# Mutating a nanobody against a VapC ribonuclease

The target, a VapC toxin family PIN domain ribonuclease from unclassified Elusimicrobiota: MEIIFVDTSAMYAYFDKSDNEHAITISQIQEIQIPLVTTNYVIDETITLLARNLGTHLAYKIGTDLLNEYFAKIIRVSLDDEKNALEILHKYSDKKFSFTDCISFAIMEKMKIKSAFSFDEHFKQYGKFIIIP

The starting binder, a 117-residue nanobody: QVQLQESGGGLVQPGGSLRLSCAASGSVFRAPGMGWYRQAPGKQRELVAAIYNVYNTDYADSVKGRFTISRDNAKNTVYLQMNSLKPEDTAVYYCTARNFSFAGRYWGQGTQVTVSS

Structure prediction before any mutation:
């Protein structure tokens, strides 16, 4: 089954019209016909950024849709996933990945997800996935 | 199963207006992507307008300023207000809905809009 992982950079760009990648994100998501997935760590980051940048009222409305999985299916990260992500953080210490990036990489590898919808250079630097756009 | 039912099409003179409606039924859904595509004879289906929620809309360049998409969540209905209609707007207009957690997109059966003298 083909699925695409969506990270914070792409998810946020979809909802914030002022984001430099907004127009590209809207264009790309129209072409994607297979399901989107993400993690609860990405959801946390996205809602936090929405509240900070666009205010809590809009963050609440969007966060409700995100938690109901209308945008992407949410993979709930386990303790084992967190331990695996910590190993990735250690192995790639020179790349300055965030822990959320390492969680994303660990989840994508575990579930054999080949593609990510992301504008974050760290996904290219990890070097194991096809990056959309 | 989601079912989409369009209404409001018809014959109108150039410069006129029509309002299309699309009601969602069969199951309650909240889809981030609802919108309208159109297909004229001999042409490919094209995006006309999309509404992703109250804060994100998208329009084809050919309809900007003339068409307005809106949504009434209480009625599970999306609307397309079409003003200043031109003969090149003649097409079958399809309502569509997308929940990005699932594969594919839902389509209505279409409603004909004809702009002619």
């Amino acid at each position: 089954m083909e699925i695409i992982f969506v990270d914070t950079s792409a998810m946020y760009a979809y909802f914030d019209k002022s984001d430099n990648e907004h127009a590209i994100t809207i264009s790309q998501i129209q072409e994607i016909q297979i399901p989107l997935v993400t993690t609860n760590y990405v959801i946390d980051e996205t809602i936090t950024l929405l509240a900070r940048n666009l205010g809590t009222h809009l963050a609440y409305k969007i966060g409700t849709d995100l938690l109901n999985e209308y945008f992407a299916k949410i993979i709930r990260v386990s303790l084992d996933d967190e331990k695996n992500a910590l190993e990735i953080l250690h192995k790639y210490s020179d790349k300055k990945f965030s822990f959320t990036d390492c969680i994303s990489f660990a989840i994508m590898e575990k579930m054999k997800i080949k593609s990510a919808f992301s504008f974050d250079e760290h996904f290219k630097q990890y070097g194991k996935f096809i990056i959309i756009p | 199963q989601v079912q989409l039912q369009e209404s409001g099409g018809g014959l109108v003179q150039p410069g006129g207006s029509l309002r299309l409606s699309c009601a969602a039924s069969g199951s309650v859904f909240r889809a981030p992507g609802m919108g309208w595509y159109r297909q004229a004879p001999g042409k490919q289906r094209e995006l006309v307008a999309a509404i992703y929620n109250v804060y994100n809309t998208d329009y084809a360049d050919s309809v900007k300023g003339r068409f307005t998409i809106s949504r009434d969540n209480a009625k599970n209905t999306v609307y397309l207000q079409m003003n200043s209609l031109k003969p090149e707007d003649t097409a079958v207009y399809y309502c569509t809905a997308r929940n990005f957690s699932f594969a594919g997109r839902y389509w209505g059966q279409g409603t004909q809009v004809t702009v002619s003298s």

Numbering runs sequentially along each chain and follows no antibody scheme. At the start, the binder's CDR3 loop lies along target residues I32 to L36 and E69 to K73, hydrogen bonding to their backbone. CDR1 rests on target Y70, while CDR2 reaches helices bearing target Y14, I26 and Q30.

All structures, and all verdicts on whether binding rises, falls or holds, are computed rather than measured. Each trial mutates the parent, meaning the best design so far.

## Trial 1: G104->D

Q: Binder G104, in CDR3, shares a backbone hydrogen bond with target Q33. What is the predicted effect of G104->D on binding?

A: Decline. The variant cannot be placed reliably on the target, and the parent stays. Glycine may permit a backbone shape or close approach that aspartate disfavors.

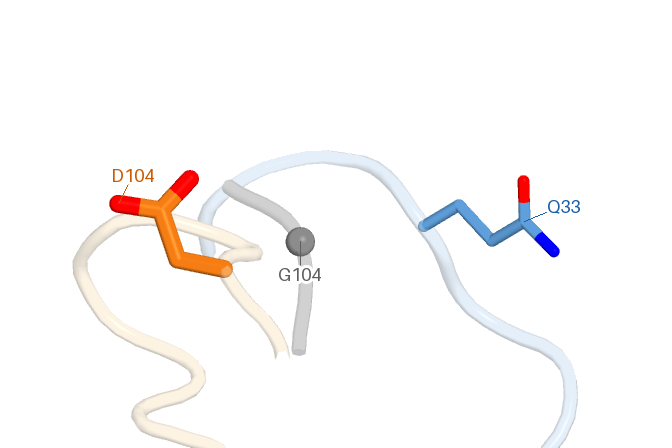
G104->D beside target Q33, with the old side chain gray, the new one orange and target residues blue. Only one of the repeated predictions is pictured each time, with dashes for its possible hydrogen bonds; a bond that most other predictions lack is treated as absent in the text.

## Trial 2: F100->P and S101->A

Q: In CDR3, F100 touches target Y14, I29, L36 and F71, while S101 hydrogen bonds to the backbone of target E69, A72 and K73. Where does F100->P with S101->A land relative to the parent?

A: Above it in predicted binding, so both mutations carry forward. P100 keeps target I29, L36 and F71, and A101 forms a backbone hydrogen bond with target F71 while resting against A72 and K73. Proline may stiffen the loop in a shape suited to backbone pairing, though neither mutation is tested alone.

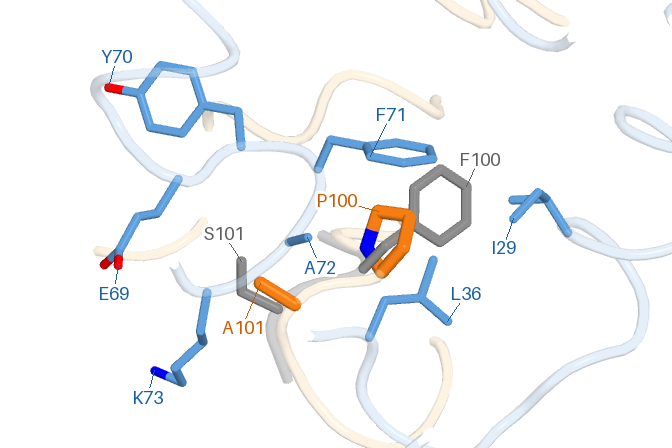
F100->P and S101->A with target I29, L36 and E69 to K73.

## Trial 3: P100->L and A103->R

Q: Binder P100 sits against target I29, L36 and F71, and A103, also in CDR3, against target P35. Would P100->L with A103->R bind any differently from the parent?

A: Yes, far more weakly by prediction, and no dependable complex emerges. Lost loop rigidity or crowding by arginine could be responsible.

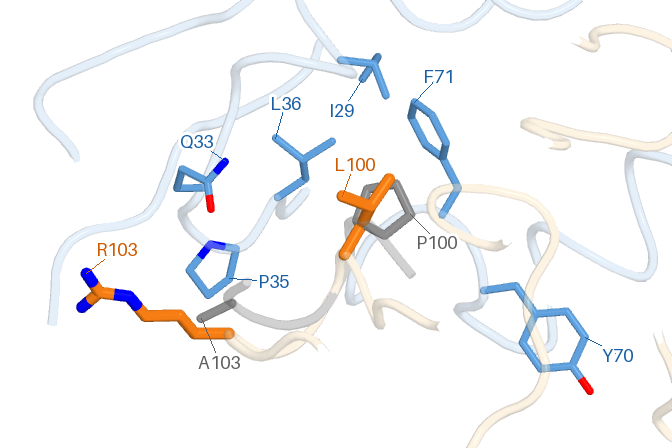
P100->L and A103->R with target I29, P35, L36 and F71.

## Trial 4: R30->P and A101->L

Q: R30 in CDR1 leans on target Y70, and binder A101 lies along target F71 to K73. Is R30->P with A101->L something I'd regret ordering?

A: Probably; predicted binding gets much worse, with no settled placement. Leucine may be too bulky where the backbones meet, or proline may distort CDR1.

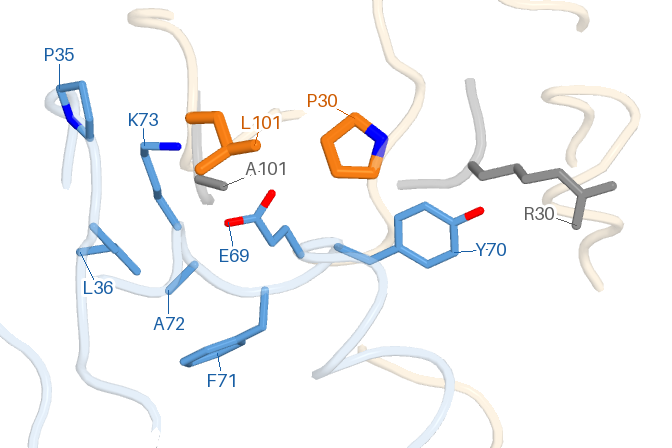
R30->P and A101->L with target P35, L36 and E69 to K73.

## Trial 5: Y52->T and Y55->G

Q: In CDR2, Y52 contacts target Y14, I26 and Q30, and Y55 touches target L58. Does Y52->T with Y55->G retain less affinity than the parent?

A: No, predicted affinity is about the same, and the parent stays. T52 still meets target Y14 and I26, while G55 has no lasting contact. Binder P32 gains target Y14, and binder N53 loses target F15. Neither ring seems essential in this parent, although opposing effects could cancel.

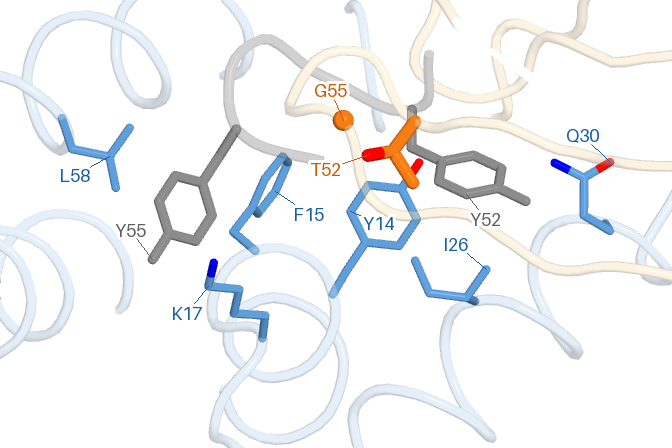
Y52->T and Y55->G with target Y14, F15, I26, Q30 and L58.

## Trial 6: R98->V

Q: R98 in CDR3 hydrogen bonds to the backbone of target I29 and I32. Briefly, what is the predicted consequence of R98->V for binding?

A: Steep decline. No convincing binding arrangement remains. Arginine probably anchors the loop to carbonyl oxygens at the end of a target helix, a job for which valine has neither the reach nor the donor groups.

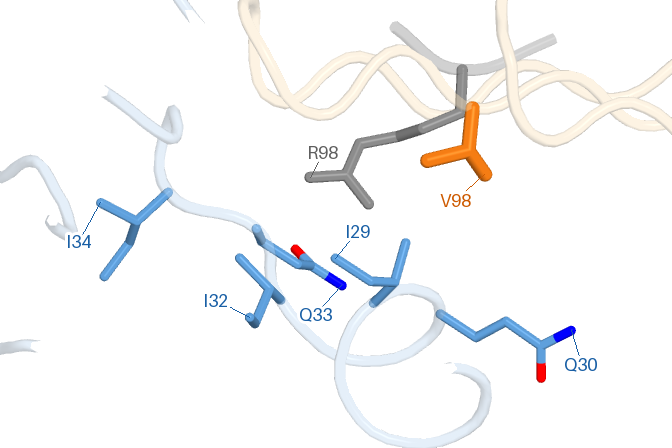
R98->V with target I29, Q30 and I32 to I34.

## Trial 7: P32->A and G104->D

Q: P32 in CDR1 rests on target Y70, and binder G104 pairs with the backbone of target Q33. Where does P32->A with G104->D land against the parent?

A: Far below it in predicted binding, with its position on the target uncertain. G104->D was unfavorable alone in the starting design, so it probably contributes; the share due to P32->A is unknown.

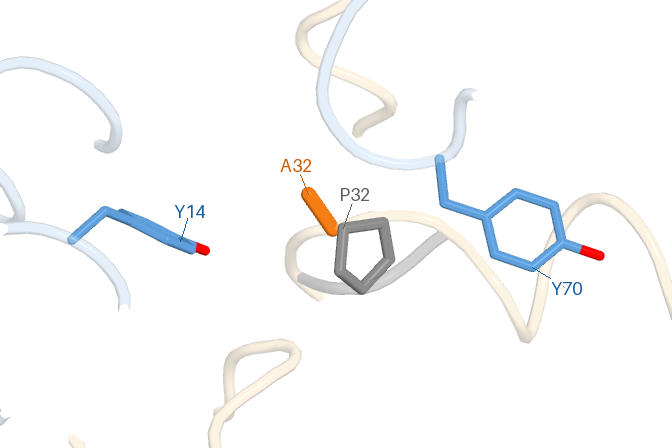
P32->A with target Y14 and Y70.

## Trial 8: D58->Y

Q: D58 in CDR2 has no persistent contact with the target. Would D58->Y bind any differently from the parent?

A: Yes, it is predicted to bind more strongly and becomes the parent. Y58 reaches target I26, and binder framework residue L47 meets target Q30. Binder Y52 trades target I26 and Q30 for F15 and a hydrogen bond to the Y70 backbone. An aromatic ring likely covers the nonpolar isoleucine better than a charged aspartate can, and the rearrangement may also help.

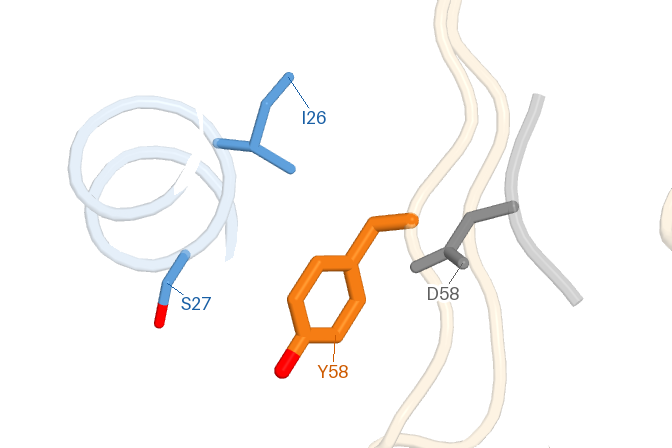
D58->Y with target I26 and S27.

## Trial 9: A31->G and R98->N

Q: A31 in CDR1 has no regular target partner, while binder R98 bonds to the backbone of target I29 and I32. Would I regret ordering A31->G with R98->N?

A: Probably; expected binding drops sharply, and the complex is poorly defined. Asparagine can donate hydrogen bonds but may be too short to replace arginine. That fits R98->V, though glycine could also loosen CDR1.

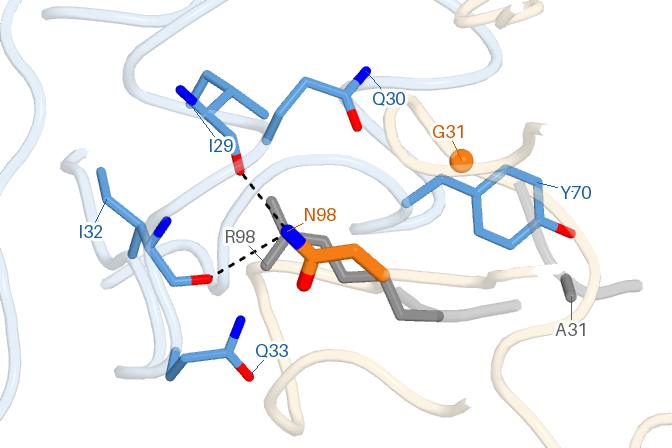
A31->G and R98->N with target I29, Q30, I32, Q33 and Y70.

## Trial 10: P100->L

Q: Binder P100 touches target L36 and F71 and shares a backbone hydrogen bond with L36. Does P100->L retain less affinity than the parent?

A: Yes, far less by prediction. L100 keeps those contacts and adds target I29 and a backbone bond with Y70, but binder Y52 loses target F15 and Y70. Proline's constraint on the loop may matter more than extra local contact.

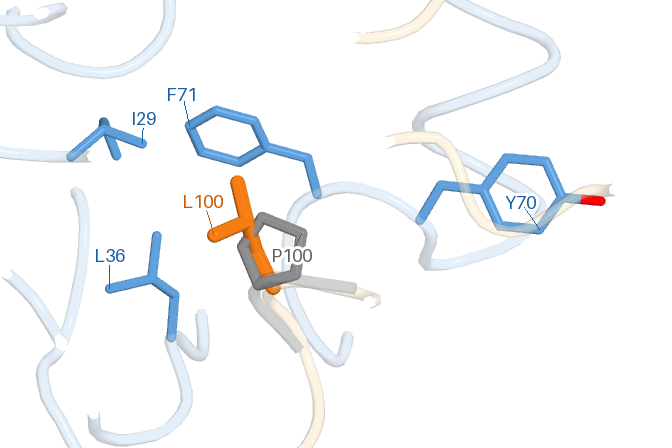
P100->L with target I29, L36, Y70 and F71.

## Trial 11: P32->V

Q: Binder P32 lies against target Y70. In brief, what does P32->V do to predicted binding?

A: Large decline. V32 still touches target Y70, and binder Y37 gains hydrogen bonds to target Q30 and E31, yet binder Y52 parts from target F15 and Y70. Proline may set a CDR1 shape that supports the neighboring loop.

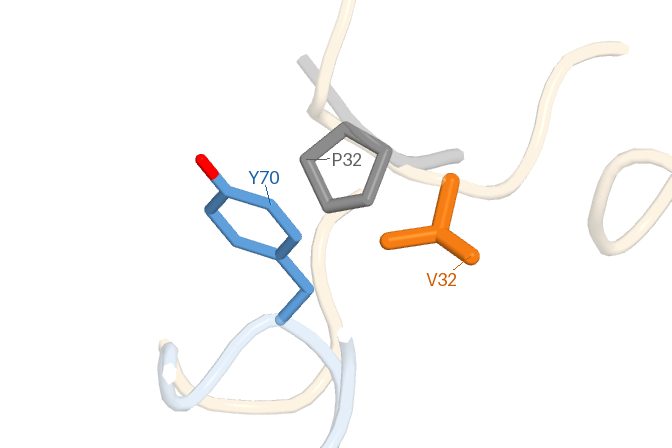
P32->V with target Y70.

## Trial 12: P32->D

Q: The parent still has P32 on target Y70. Where does P32->D land relative to it?

A: Far below it in computed binding. D32 sits near target D65, so repulsion between negative charges probably adds to the cost of removing proline. Binder Y52 again loses target F15 and Y70, this time moving to Q30.

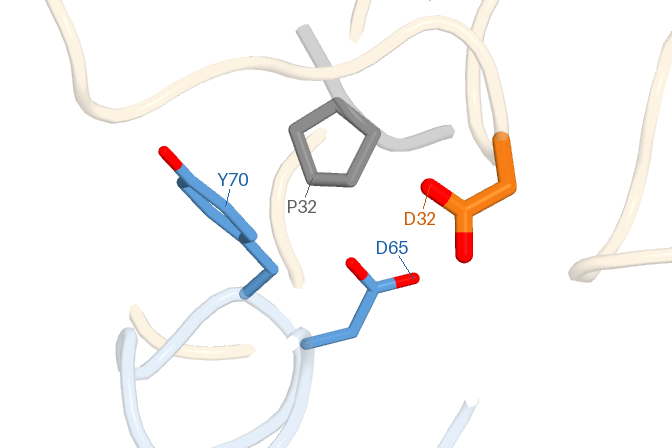
P32->D with target D65 and Y70.

## Trial 13: P32->L and A101->M

Q: Binder P32 contacts target Y70, and binder A101 fits against target F71 to K73. Would P32->L with A101->M bind any differently from the parent?

A: Yes, modelled binding is much weaker, with no trustworthy arrangement of the chains. Losing P32 may be enough, given the single mutations there, and methionine may also crowd the paired backbones.

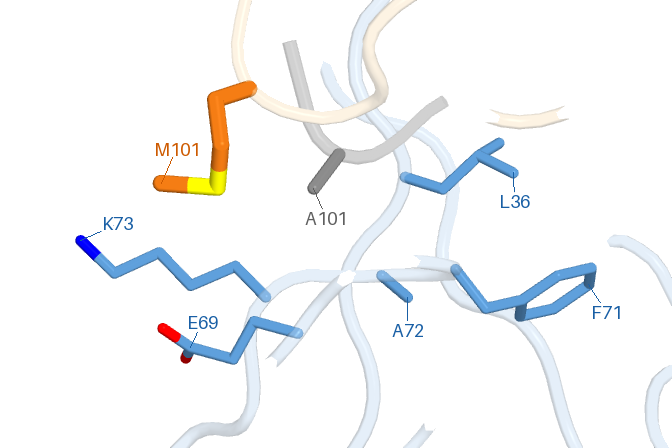
A101->M with target L36, E69, F71, A72 and K73.

## Trial 14: Y55->D

Q: Binder Y55 now touches target F15 and I62 and hydrogen bonds to target D65 and, through its backbone, K17. Is Y55->D an order I'd regret?

A: Probably; predicted binding gets worse. D55 keeps only the bond to target K17, and binder Y52 loses target F15 and Y70. Because glycine was tolerated in trial 5, the cost may come from placing an acid near target D65, or from the ring mattering more in this parent.

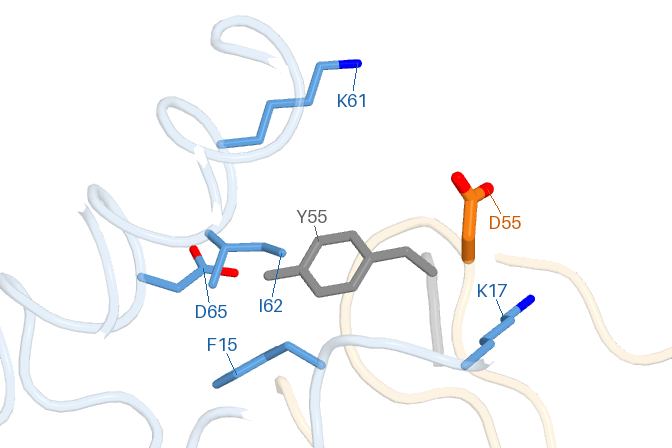
Y55->D with target F15, K17, K61, I62 and D65.

## Trial 15: G33->V and A103->G

Q: G33 in CDR1 makes no consistent target contact, and binder A103 rests on target P35. Does G33->V with A103->G retain less affinity than the parent?

A: No, it is predicted to hold more, and both mutations carry forward. V33 only grazes target Y14 and Q30, and G103 brushes target Q33 to P35. Binder Y37 gains a hydrogen bond to the target Q30 backbone, and binder Y52 exchanges target F71 for D65. These contacts do not clearly explain the gain or single out either mutation.

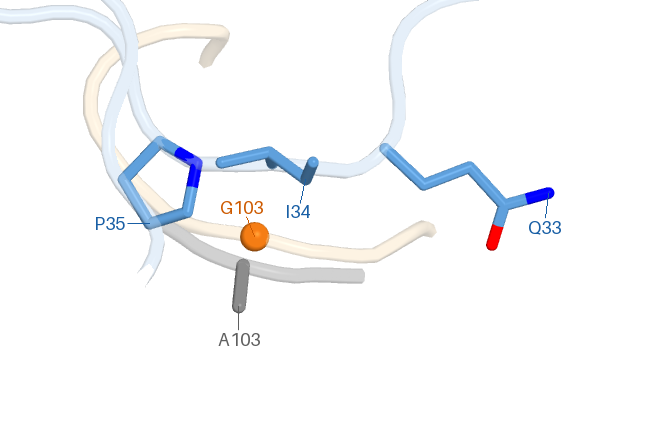
A103->G with target Q33, I34 and P35.

## Trial 16: Y52->P

Q: Binder Y52 nestles among target Y14, F15, D65 and Y70, hydrogen bonding to the Y70 backbone. Put briefly, what is the predicted effect of Y52->P on binding?

A: Severe decline. P52 touches target I26 and makes a backbone bond to Y14, while binder N53 shifts from target D65 to Y14 and F15. Threonine was tolerated in an earlier pair, so proline may distort CDR2, or the ring may have become important in its newer position.

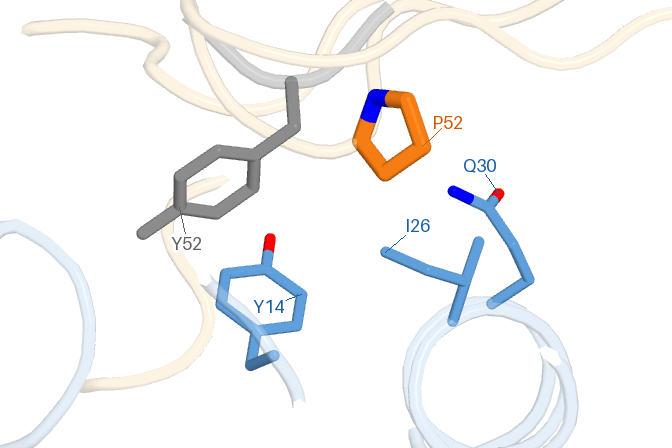
Y52->P with target Y14, I26 and Q30, the old binder overlaid on the new pose.

## Trial 17: P100->R

Q: Binder P100 remains against target L36 and F71. Where does P100->R land relative to the parent?

A: Far below it in predicted binding, without a credible docked structure. Arginine removes proline's constraint and brings a charge to a nonpolar patch, and both probably hurt.

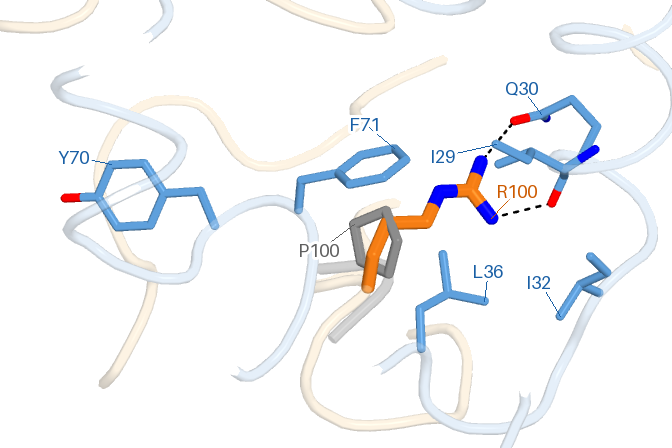
P100->R with target I29, Q30, I32, L36, Y70 and F71.

## Trial 18: Y52->F

Q: Binder Y52 contacts target Y14, F15, D65 and Y70, with a hydrogen bond to the Y70 backbone. Would Y52->F bind any differently from the parent?

A: Yes, more strongly by prediction, and the mutation is kept. F52 loses the hydrogen bond but retains those neighbors and adds target F71. Binder F29 also settles against target E69 and Y70. This largely aromatic pocket may prefer a plain ring, since burying a hydroxyl can cost more than its hydrogen bond repays.

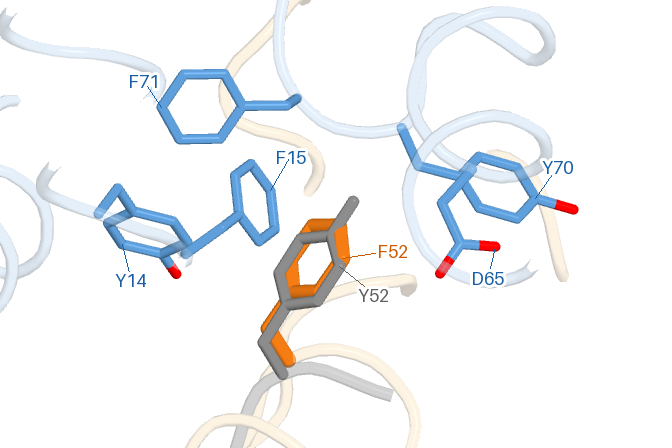
Y52->F with target Y14, F15, D65, Y70 and F71.

## The resulting design

The best design comes from trial 18 and carries G33->V, Y52->F, D58->Y, F100->P, S101->A and A103->G. It is predicted to bind far better than the start, with a confidently modelled interface.

Its sequence: QVQLQESGGGLVQPGGSLRLSCAASGSVFRAPVMGWYRQAPGKQRELVAAIFNVYNTYYADSVKGRFTISRDNAKNTVYLQMNSLKPEDTAVYYCTARNPAFGGRYWGQGTQVTVSS

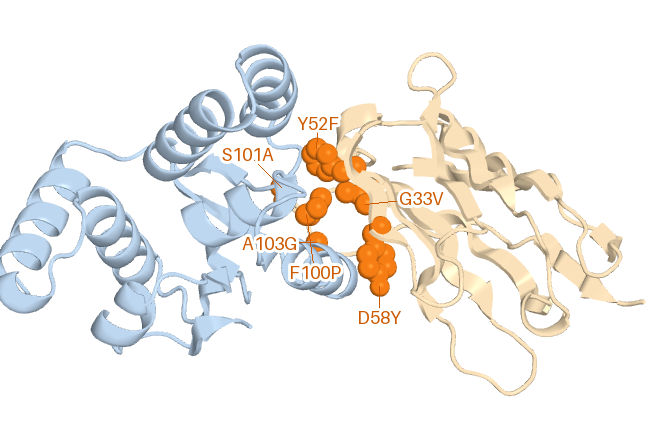
The whole final complex, with the target pale blue, the binder pale orange and side chains that differ from the start as orange spheres.

## What this target wants from a binder

The predictions favor a CDR3 that grips the target's backbone. Binder P100, A101 and G104 pair with target L36, F71 and Q33 respectively, while the long side chain of binder R98 reaches the backbone of target I29 and I32. The preferred pattern is arginine at 98, proline at 100 and apparently small residues at 101, 103 and 104, although 101 and 103 were only mutated in pairs.

In CDR2, they favor aromatic side chains: phenylalanine at 52 among target Y14, F15, Y70 and F71, tyrosine at 55 beside target F15, I62 and D65, and tyrosine at 58 over target I26. In CDR1, they favor proline at 32 against target Y70.

The predictions argue against aspartate at binder positions 32, 55 and 104, a shorter side chain at 98, proline at 52, and replacing the prolines at 32 and 100. Even a nonpolar substitute that preserves either proline's local contacts can greatly weaken predicted binding, so each mutation is best judged across the whole interface.